Researcher: The target is a NUDIX domain-containing protein from Brevibacillus: MATKMVSTVIVQEDQFLLIREESKECGGLWNIPSGVVQAGEKIMDAAVREASEKTALQVDLIGLAGIYQFVDATGEQVVCNVFTATVSGGSIQIDGTKIIEARWFRLTEIEQLDDDTLCHAHLVRRVFEDIKNNGKNG

The starting nanobody, numbered sequentially like the target, is: EVQLQESGGGLVQAGGSLRLSCAASGSISDFLYMGWYRQAPGKQREVVAVIDFSGSTRYVDSVKGRFTISRDNAKNTVYLQMNSLKPEDTAVYYCNVEDQDGVDDDEWGKGTLVTVSS

Computed backbone of the complex, before any changes:
């Protein structure tokens, strides 16, 4: 069965928050704040929790950017629910060990990043292209 | 546990209208999105219209401007208003809900048949 994940695209003043984290799969690469949905956890609660755990931000989910499927590095099918959100409280705080850096990017800056600097670059590109199109894909 | 029942299909002349209903037997308050899908003979099931938890709607290009998805949370019902119907809209129409708790395993109901005659 597929692993369920969430990602939260946090938006502020036409900018999007990406983080770099130390992990075996994507260490040092830019990613959308993401995590695994815990057993018994509602998907939207997981998105808010992961954003808070990784950035210390409180967020309000404002839309569903999409639901994306891919195969991870171990060969497992992943289903990732990607939300858009705004900041409702808190200030960015990163722990400096698991989360190395958090930075606000304009969409054009994300488009200029090399794919080899992005965790799951195909997914990240699809997500931001879908957000750019305002969910009009039919 | 939420159960969905499609209704409102039928035979209609090209240019006509139908309103499909998707009645839920339980609460739909915790869904990620609700959608209408259709399967024409010999084709794969395709998305027609989606309304998400925020109220945002999306449509396949072939129905934009003609179909409108809406919901009535007090009645636990999702609607598809289908105007200016064309023969290519002929299909069995299904509704589905993606909830936050579920790993729904693609269980589809019987659907409701829409036949548009020329």
């Amino acid at each position: 069965m597929a692993t369920k994940m969430v990602s939260t695209v946090i938006v502020q003043e036409d900018q999007f928050l990406l983080i770099r984290e130390e992990s075996k799969e994507c260490g040092g690469l830019w990613n959308i704040p993401s995590g695994v949905v815990q057993a018994g956890e509602k998907i939207m609660d997981a998105a808010v929790r992961e954003a808070s755990e990784k950035t210390a931000l409180q967020v309000d989910l404002i839309g569903l950017a999409g639901i994306y499927q891919f195969v991870d590095a171990t060969g497992e099918q992943v289903v990732c629910n990607v939300f858009t959100a705004t900041v409702s409280g808190g200030s960015i705080q990163i722990d400096g060990t698991k989360i190395i850096e958090a930075r606000w990017f304009r969409l054009t800056e994300i488009e200029q990043l090399d794919d080899d600097t992005l965790c799951h670059a195909h997914l990240v590109r699809r997500v931001f292209e879908d957000i750019k199109n305002n969910g009009k894909n039919g | 546990e939420v159960q969905l029942q499609e209704s409102g299909g039928g035979l209609v002349q090209a240019g006509g209208s139908l309103r499909l209903s998707c009645a839920a037997s339980g609460s739909i308050s915790d869904f990620l999105y609700m959608g209408w899908y259709r399967q024409a003979p010999g084709k794969q099931r395709e998305v027609v219209a989606v309304i998400d938890f925020s109220g945002s709607t999306r449509y396949v290009d072939s129905v934009k401007g003609r179909f409108t998805i809406s919901r009535d949370n007090a009645k636990n019902t999702v609607y598809l208003q289908m105007n200016s119907l064309k023969p290519e809209d002929t299909a069995v129409y299904y509704c589905n809900v993606e909830d936050q708790d579920g790993v729904d395993d693609d269980e589809w109901g019987k659907g409701t048949l829409v036949t548009v005659s020329s």

Modeller: The structures and outcomes here are plausible computed predictions, unverified by measurement.

Researcher: What does p.Arg58Asp do in the nanobody's CDR2?

Modeller: It is predicted to weaken binding greatly. Arg58 hydrogen-bonds to the backbone of target Leu64, whereas with aspartate the binder has no reliable placement. The shorter, negative side chain probably cannot replace that bond. The starting design remains the current lead.

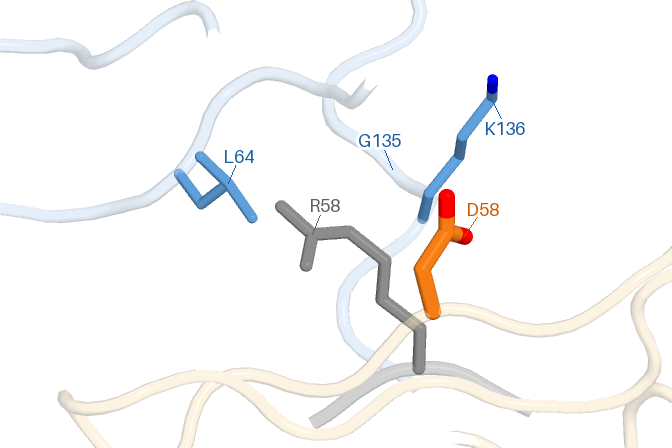
The change p.Arg58Asp, with the old side chain gray, the new one orange, and target Leu64, Gly135 and Lys136 blue. Each close-up shows one of several predicted models, with close polar atoms joined by dashes; a bond that most other predictions lack is treated as absent in the text.

Researcher: What about p.Ser54Ala in CDR2, with p.Asp99Ser and p.Gln100Asp in CDR3?

Modeller: This candidate is predicted to bind more tightly and becomes the current lead. Gln100 rests against target Met44 and bonds to its backbone. Asp100 does the same, adding contact with target Lys42 and hydrogen bonds to the Ile43 backbone. Aspartate often suits the exposed amides at a helix's start, which may apply here. Ala54 gives up serine's bond to the target Ile62 backbone, and position 99 only grazes target Ile43 either way. No single change can take the credit.

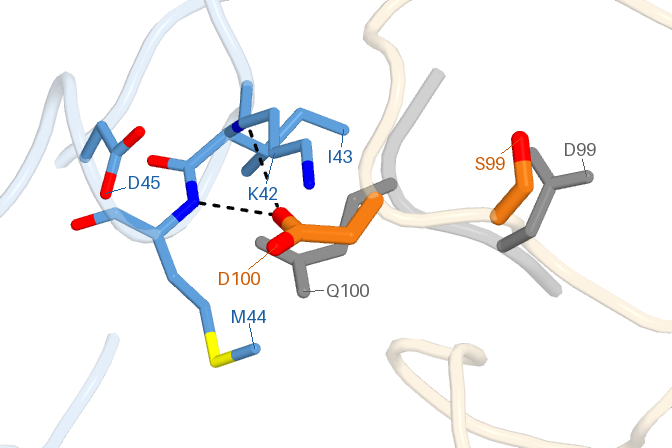
The changes p.Gln100Asp and p.Asp99Ser beside target Lys42, Ile43, Met44 and Asp45.

Researcher: And p.Leu32Thr in CDR1, with p.Ser56Ala and p.Arg58Asn in CDR2?

Modeller: Binding is predicted to weaken sharply, so the current lead stays. Leu32 lies against target Ile43, Met44 and Phe83, Arg58 bonds to the target backbone at Leu64 and Ala65, and Ser56 has no lasting partner. The candidate cannot be placed with confidence. Threonine may cover the hydrophobic patch poorly, and asparagine may lack arginine's reach.

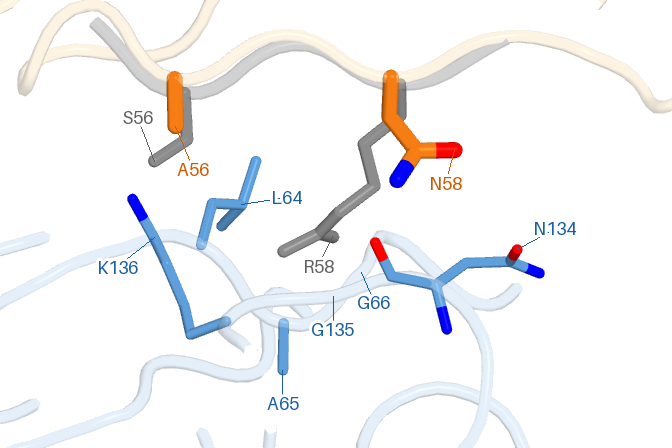
The changes p.Arg58Asn and p.Ser56Ala, overlaid on the earlier pose near target Leu64, Ala65 and Asn134.

Researcher: How does p.Ser56Asn fare alone?

Modeller: It is predicted to strengthen binding and is carried forward. Where serine makes no steady contact, the longer asparagine reaches the backbone of target Ile62 with a hydrogen bond, the likely source of the gain. Binder Arg58 also picks up contact with target Asn134, and binder Glu98 with target Ile67.

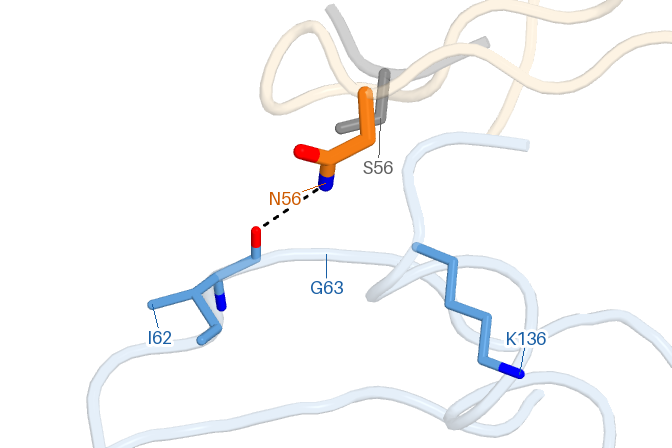
The change p.Ser56Asn with target Ile62, Gly63 and Lys136.

Researcher: What happens with p.Arg58Ser plus the CDR3 changes p.Glu98Asp and p.Gly102Ala?

Modeller: The candidate is predicted to bind more weakly and is set aside. It sits differently: Ser58 meets target Gly66 and bonds to the Ile67 backbone, replacing arginine's contacts with Leu64, Ala65 and Asn134. Binder residue 98 moves from target Ile67 to Met44, while 102 stays peripheral. The shorter side chains at 58 and 98 may support the earlier arrangement less well.

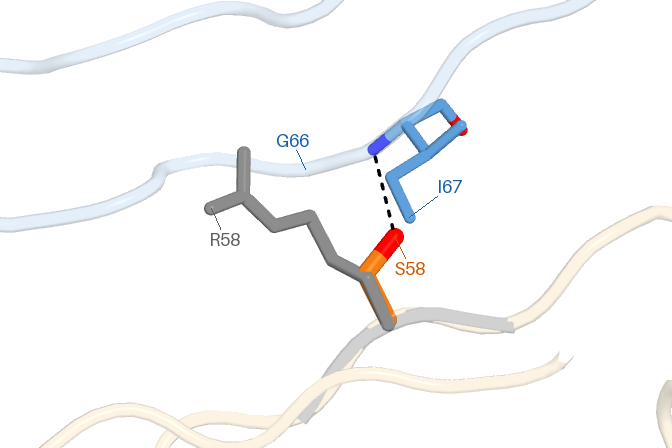
The change p.Arg58Ser near target Gly66 and Ile67, with the old binder overlaid on the new pose.

Researcher: And p.Gly102Ser by itself?

Modeller: Predicted binding is essentially unchanged, so the current lead stands. Gly102 only brushes target Lys4 and Ile43. Ser102 bonds through its backbone to target Lys4 and through its hydroxyl to the Glu41 backbone. The contacts do not explain why these bonds bring no clear gain.

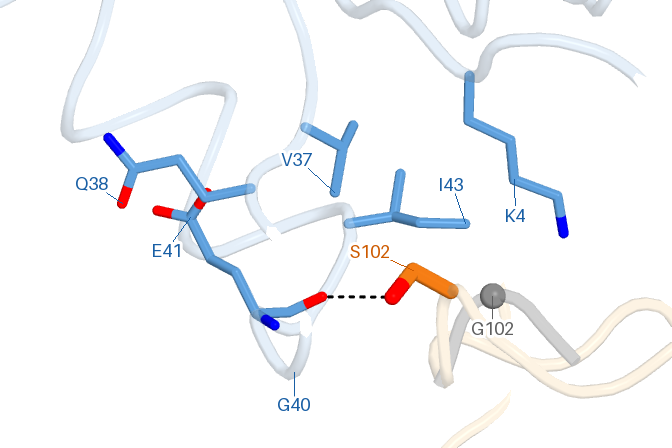
The change p.Gly102Ser among target Lys4, Gly40, Glu41 and Ile43.

Researcher: What about p.Ser29Asp in CDR1 with p.Phe53Val in CDR2?

Modeller: The pair is predicted to weaken binding severely and is dropped. Ser29 has no steady partner, but the Phe53 ring nestles among target Met44, Leu61, Gly63, Leu64 and Phe83. No dependable pose emerges for the candidate. Valine is probably too small for that hydrophobic surface, though its effect is not isolated.

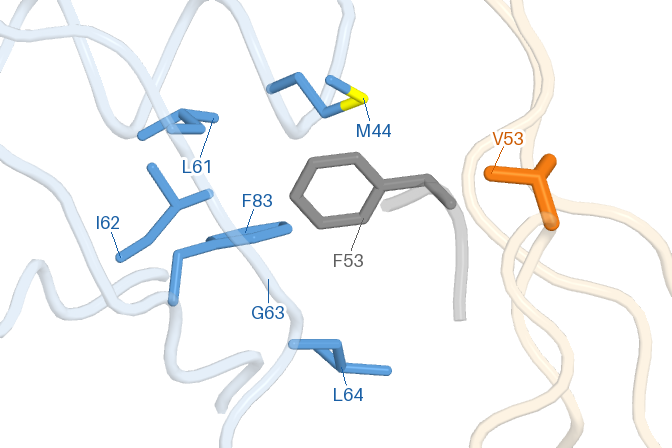
The change p.Phe53Val with target Met44, Leu61, Leu64 and Phe83.

Researcher: How about p.Tyr33Phe in CDR1 and p.Asp52Trp in CDR2?

Modeller: This candidate is predicted to bind much more weakly, and neither change is kept. Tyr33 lies against target Leu64 and Ile67, while Asp52 touches Leu64 and bonds to its backbone. The new placement is uncertain. Tryptophan may crowd that backbone, and losing tyrosine's hydroxyl could also matter.

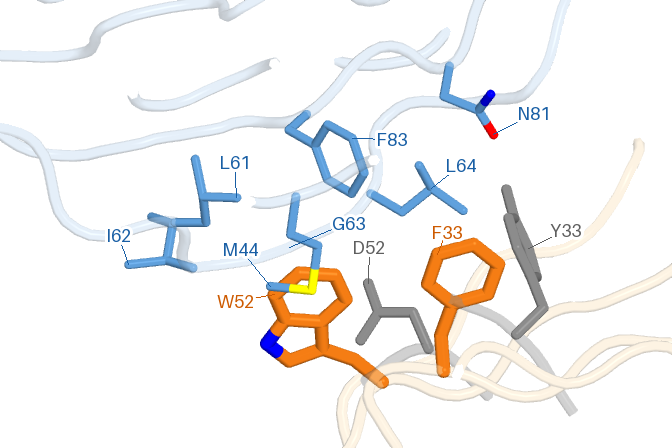
The changes p.Asp52Trp and p.Tyr33Phe near target Gly63, Leu64 and Asn81.

Researcher: What if p.Phe53Leu, p.Arg58Thr and p.Gly102Ser come together?

Modeller: They are predicted to weaken binding greatly, leaving the current lead in place. Without a trustworthy pose, the new contacts are unknown. Leucine may not replace the flat ring against target Met44 and Phe83, and threonine may miss arginine's bonds to the target Leu64 and Ala65 backbone. Ser102, neutral alone, is a less likely cause.

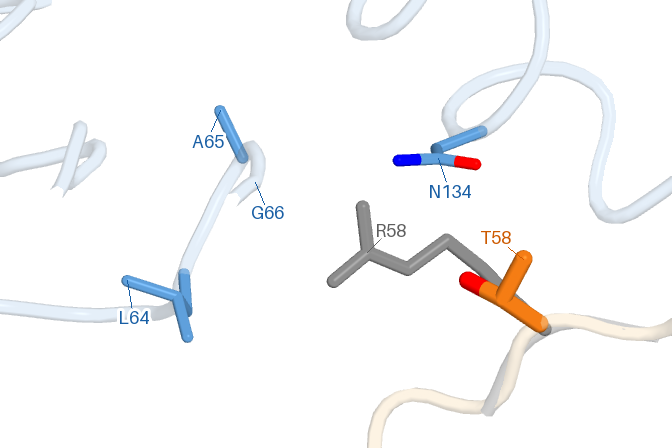
The change p.Arg58Thr, overlaid on the earlier pose beside target Leu64, Ala65, Gly66 and Asn134.

Researcher: And p.Tyr33Asn and p.Arg58Ile, with p.Val103Asp in CDR3?

Modeller: This combination is predicted to bind more tightly and becomes the current lead. Asn33 keeps tyrosine's contacts with target Leu64 and Ile67, and its amide adds a hydrogen bond to Asn81. Ile58 trades arginine's backbone bonds for hydrophobic contact with target Leu64. Asp103 bonds to the target Gly40 backbone, where valine has no steady partner.

The pose shifts too. Binder Val50 meets target Ile67, framework Lys64 bonds to target Asn134, and binder Glu98 leaves Ile67 to bond with target Asn81. Binder Phe53 loses contact with target Leu64. The benefit may come from this whole rearrangement.

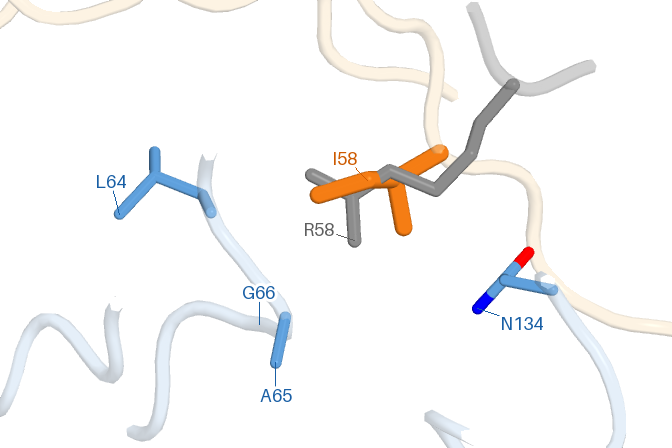
The change p.Arg58Ile with target Leu64, Ala65, Gly66 and Asn134.

Researcher: What does p.Gly102Ser do now, paired with p.Asp104Val in CDR3?

Modeller: Together they are predicted to strengthen binding, and both join the current lead. Gly102 bonds to the target Glu41 backbone through its own backbone, while Ser102 uses its hydroxyl. Position 104 loses a backbone bond to target Lys4, and valine merely skims Met1. Framework Asp61 gains contact with target Asn133 but also nears the like charge of Glu129. These mixed contacts do not clearly explain the gain.

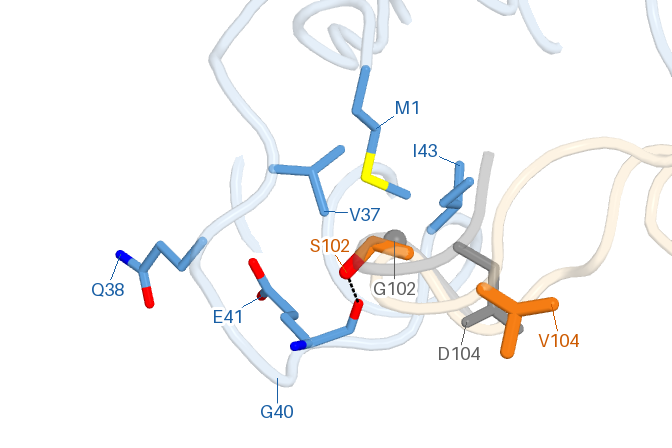
The changes p.Gly102Ser and p.Asp104Val near target Met1, Gly40 and Glu41.

Researcher: How do p.Leu32Ile, p.Asn33Phe and p.Asp52Phe fare?

Modeller: The candidate is predicted to bind far more weakly and is discarded. Leu32 fits against target Ile43, Met44, Asn81 and Phe83, Asn33 bonds to target Asn81, and Asp52 to the target Leu64 backbone. Phenylalanine side chains can form neither bond, and isoleucine branches differently from leucine. Any of these could explain why no convincing pose emerges.

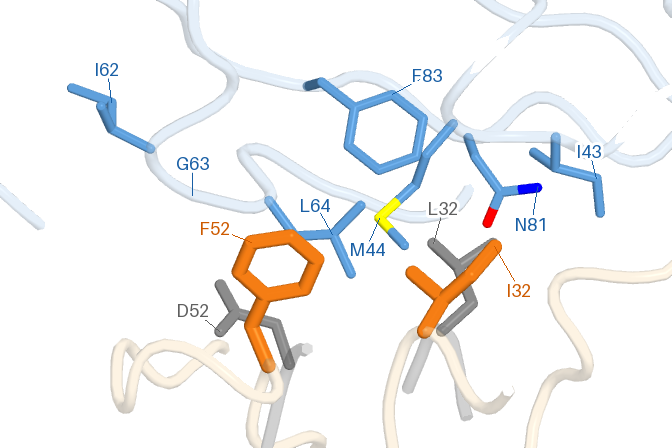
The changes p.Leu32Ile and p.Asp52Phe with target Ile43, Met44, Leu64 and Phe83.

Researcher: What about p.Asn33Leu with p.Asp101Gly and p.Asp103Arg in CDR3?

Modeller: These are predicted to weaken binding substantially, so none is retained. The pose shifts, and Leu33 meets target Ile43 instead of Leu64, Ile67 and Asn81. Binder Leu32 loses target Asn81 and Phe83, and binder Phe53 loses target Leu61. Position 101 still grazes target Lys42, while Arg103 loses aspartate's faint contacts with target Met1 and Gly40. Removing the amide at 33 may unsettle its neighbours, though the altered CDR3 charge could contribute.

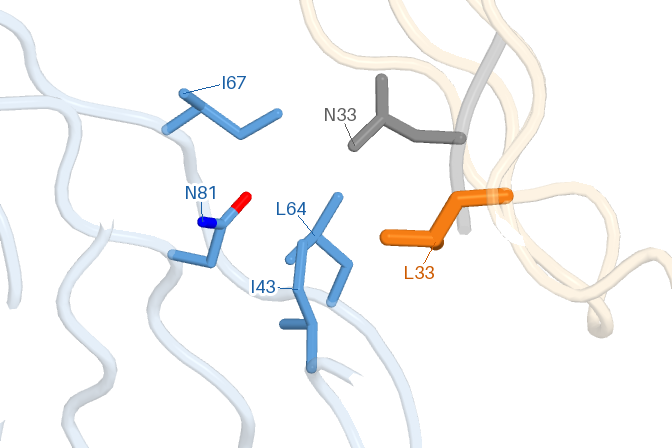
The change p.Asn33Leu among target Ile43, Leu64, Ile67 and Asn81.

Researcher: And p.Phe53Thr with p.Ile58Val?

Modeller: Binding is predicted to weaken greatly, and the current lead holds. Thr53 keeps none of the ring's contacts with target Met44, Leu61, Gly63 and Phe83, plausibly because it is small and polar. Val58 touches target Leu64 and adds Gly66, and binder Val50 gains Leu64. However, binder Leu32 loses target Asn81 and Phe83, and binder Asn33 loses target Leu64. Either change could be responsible.

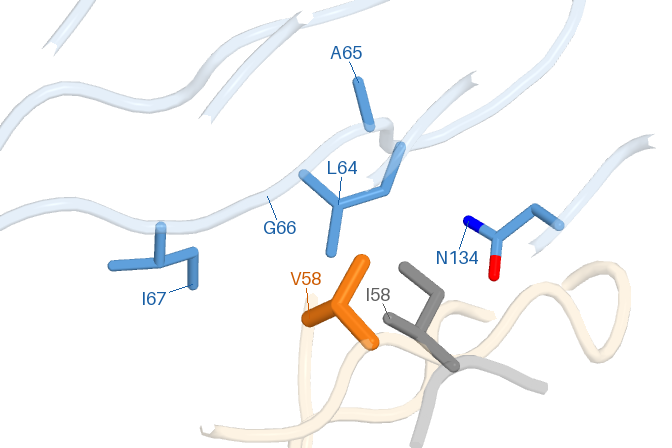
The change p.Ile58Val with target Leu64, Gly66 and Ile67.

Researcher: What does p.Ile58Val do alone?

Modeller: Even alone, it is predicted to weaken binding greatly, and it is not kept. Isoleucine rests against target Leu64, whereas valine, one carbon smaller, only brushes Leu64, Ala65 and Asn134. Binder Leu32 and Asn33 lose their respective contact and bond with target Asn81, and binder Phe53 loses target Leu61. Isoleucine's extra bulk seems to help seat both loops.

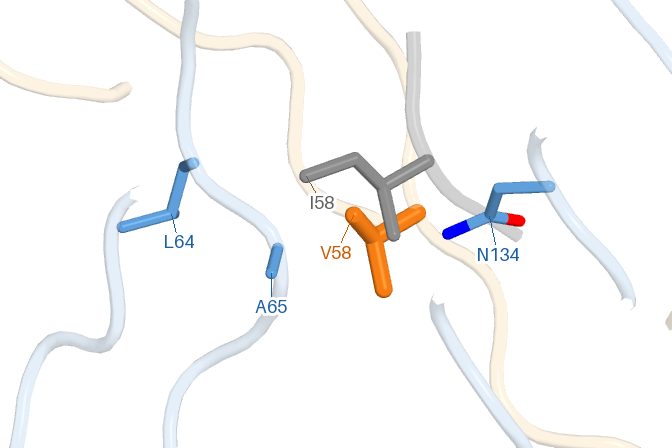
The change p.Ile58Val beside target Leu64, Ala65 and Asn134.

Researcher: Which design comes out best overall?

Modeller: The current lead, predicted to bind far more tightly than the start, with a confidently modelled interface. It carries p.Tyr33Asn, p.Ser54Ala, p.Ser56Asn, p.Arg58Ile, p.Asp99Ser, p.Gln100Asp, p.Gly102Ser, p.Val103Asp and p.Asp104Val.

Its sequence is: EVQLQESGGGLVQAGGSLRLSCAASGSISDFLNMGWYRQAPGKQREVVAVIDFAGNTIYVDSVKGRFTISRDNAKNTVYLQMNSLKPEDTAVYYCNVESDDSDVDDEWGKGTLVTVSS

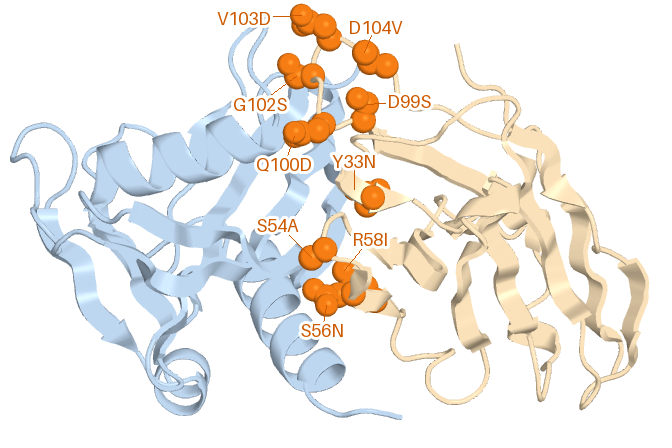
The final complex, with the target pale blue, the binder pale orange and side chains differing from the start as orange spheres.

Researcher: What does this target want from a binder?

Modeller: The predictions favor hydrophobic cover combined with hydrogen bonds to exposed backbone. Binder Leu32 and aromatic Phe53 cover the patch around target Met44 and Phe83, while binder Val50 and Ile58 meet target Ile67 and Leu64. Short polar side chains suit the backbone: binder Asp52 at target Leu64, Asn56 at Ile62, Asp100 at Ile43 and Met44, and Ser102 at Glu41. Binder Asn33 and Glu98 bond to target Asn81, and the binder's Glu98 and Asp106 form salt bridges with target Lys4.

They disfavor aspartate replacing Arg58 and valine replacing Ile58. On the less direct evidence of combined changes, they also argue against replacing Leu32, shrinking Phe53, placing bulky aromatics at 52 or making 33 purely hydrophobic.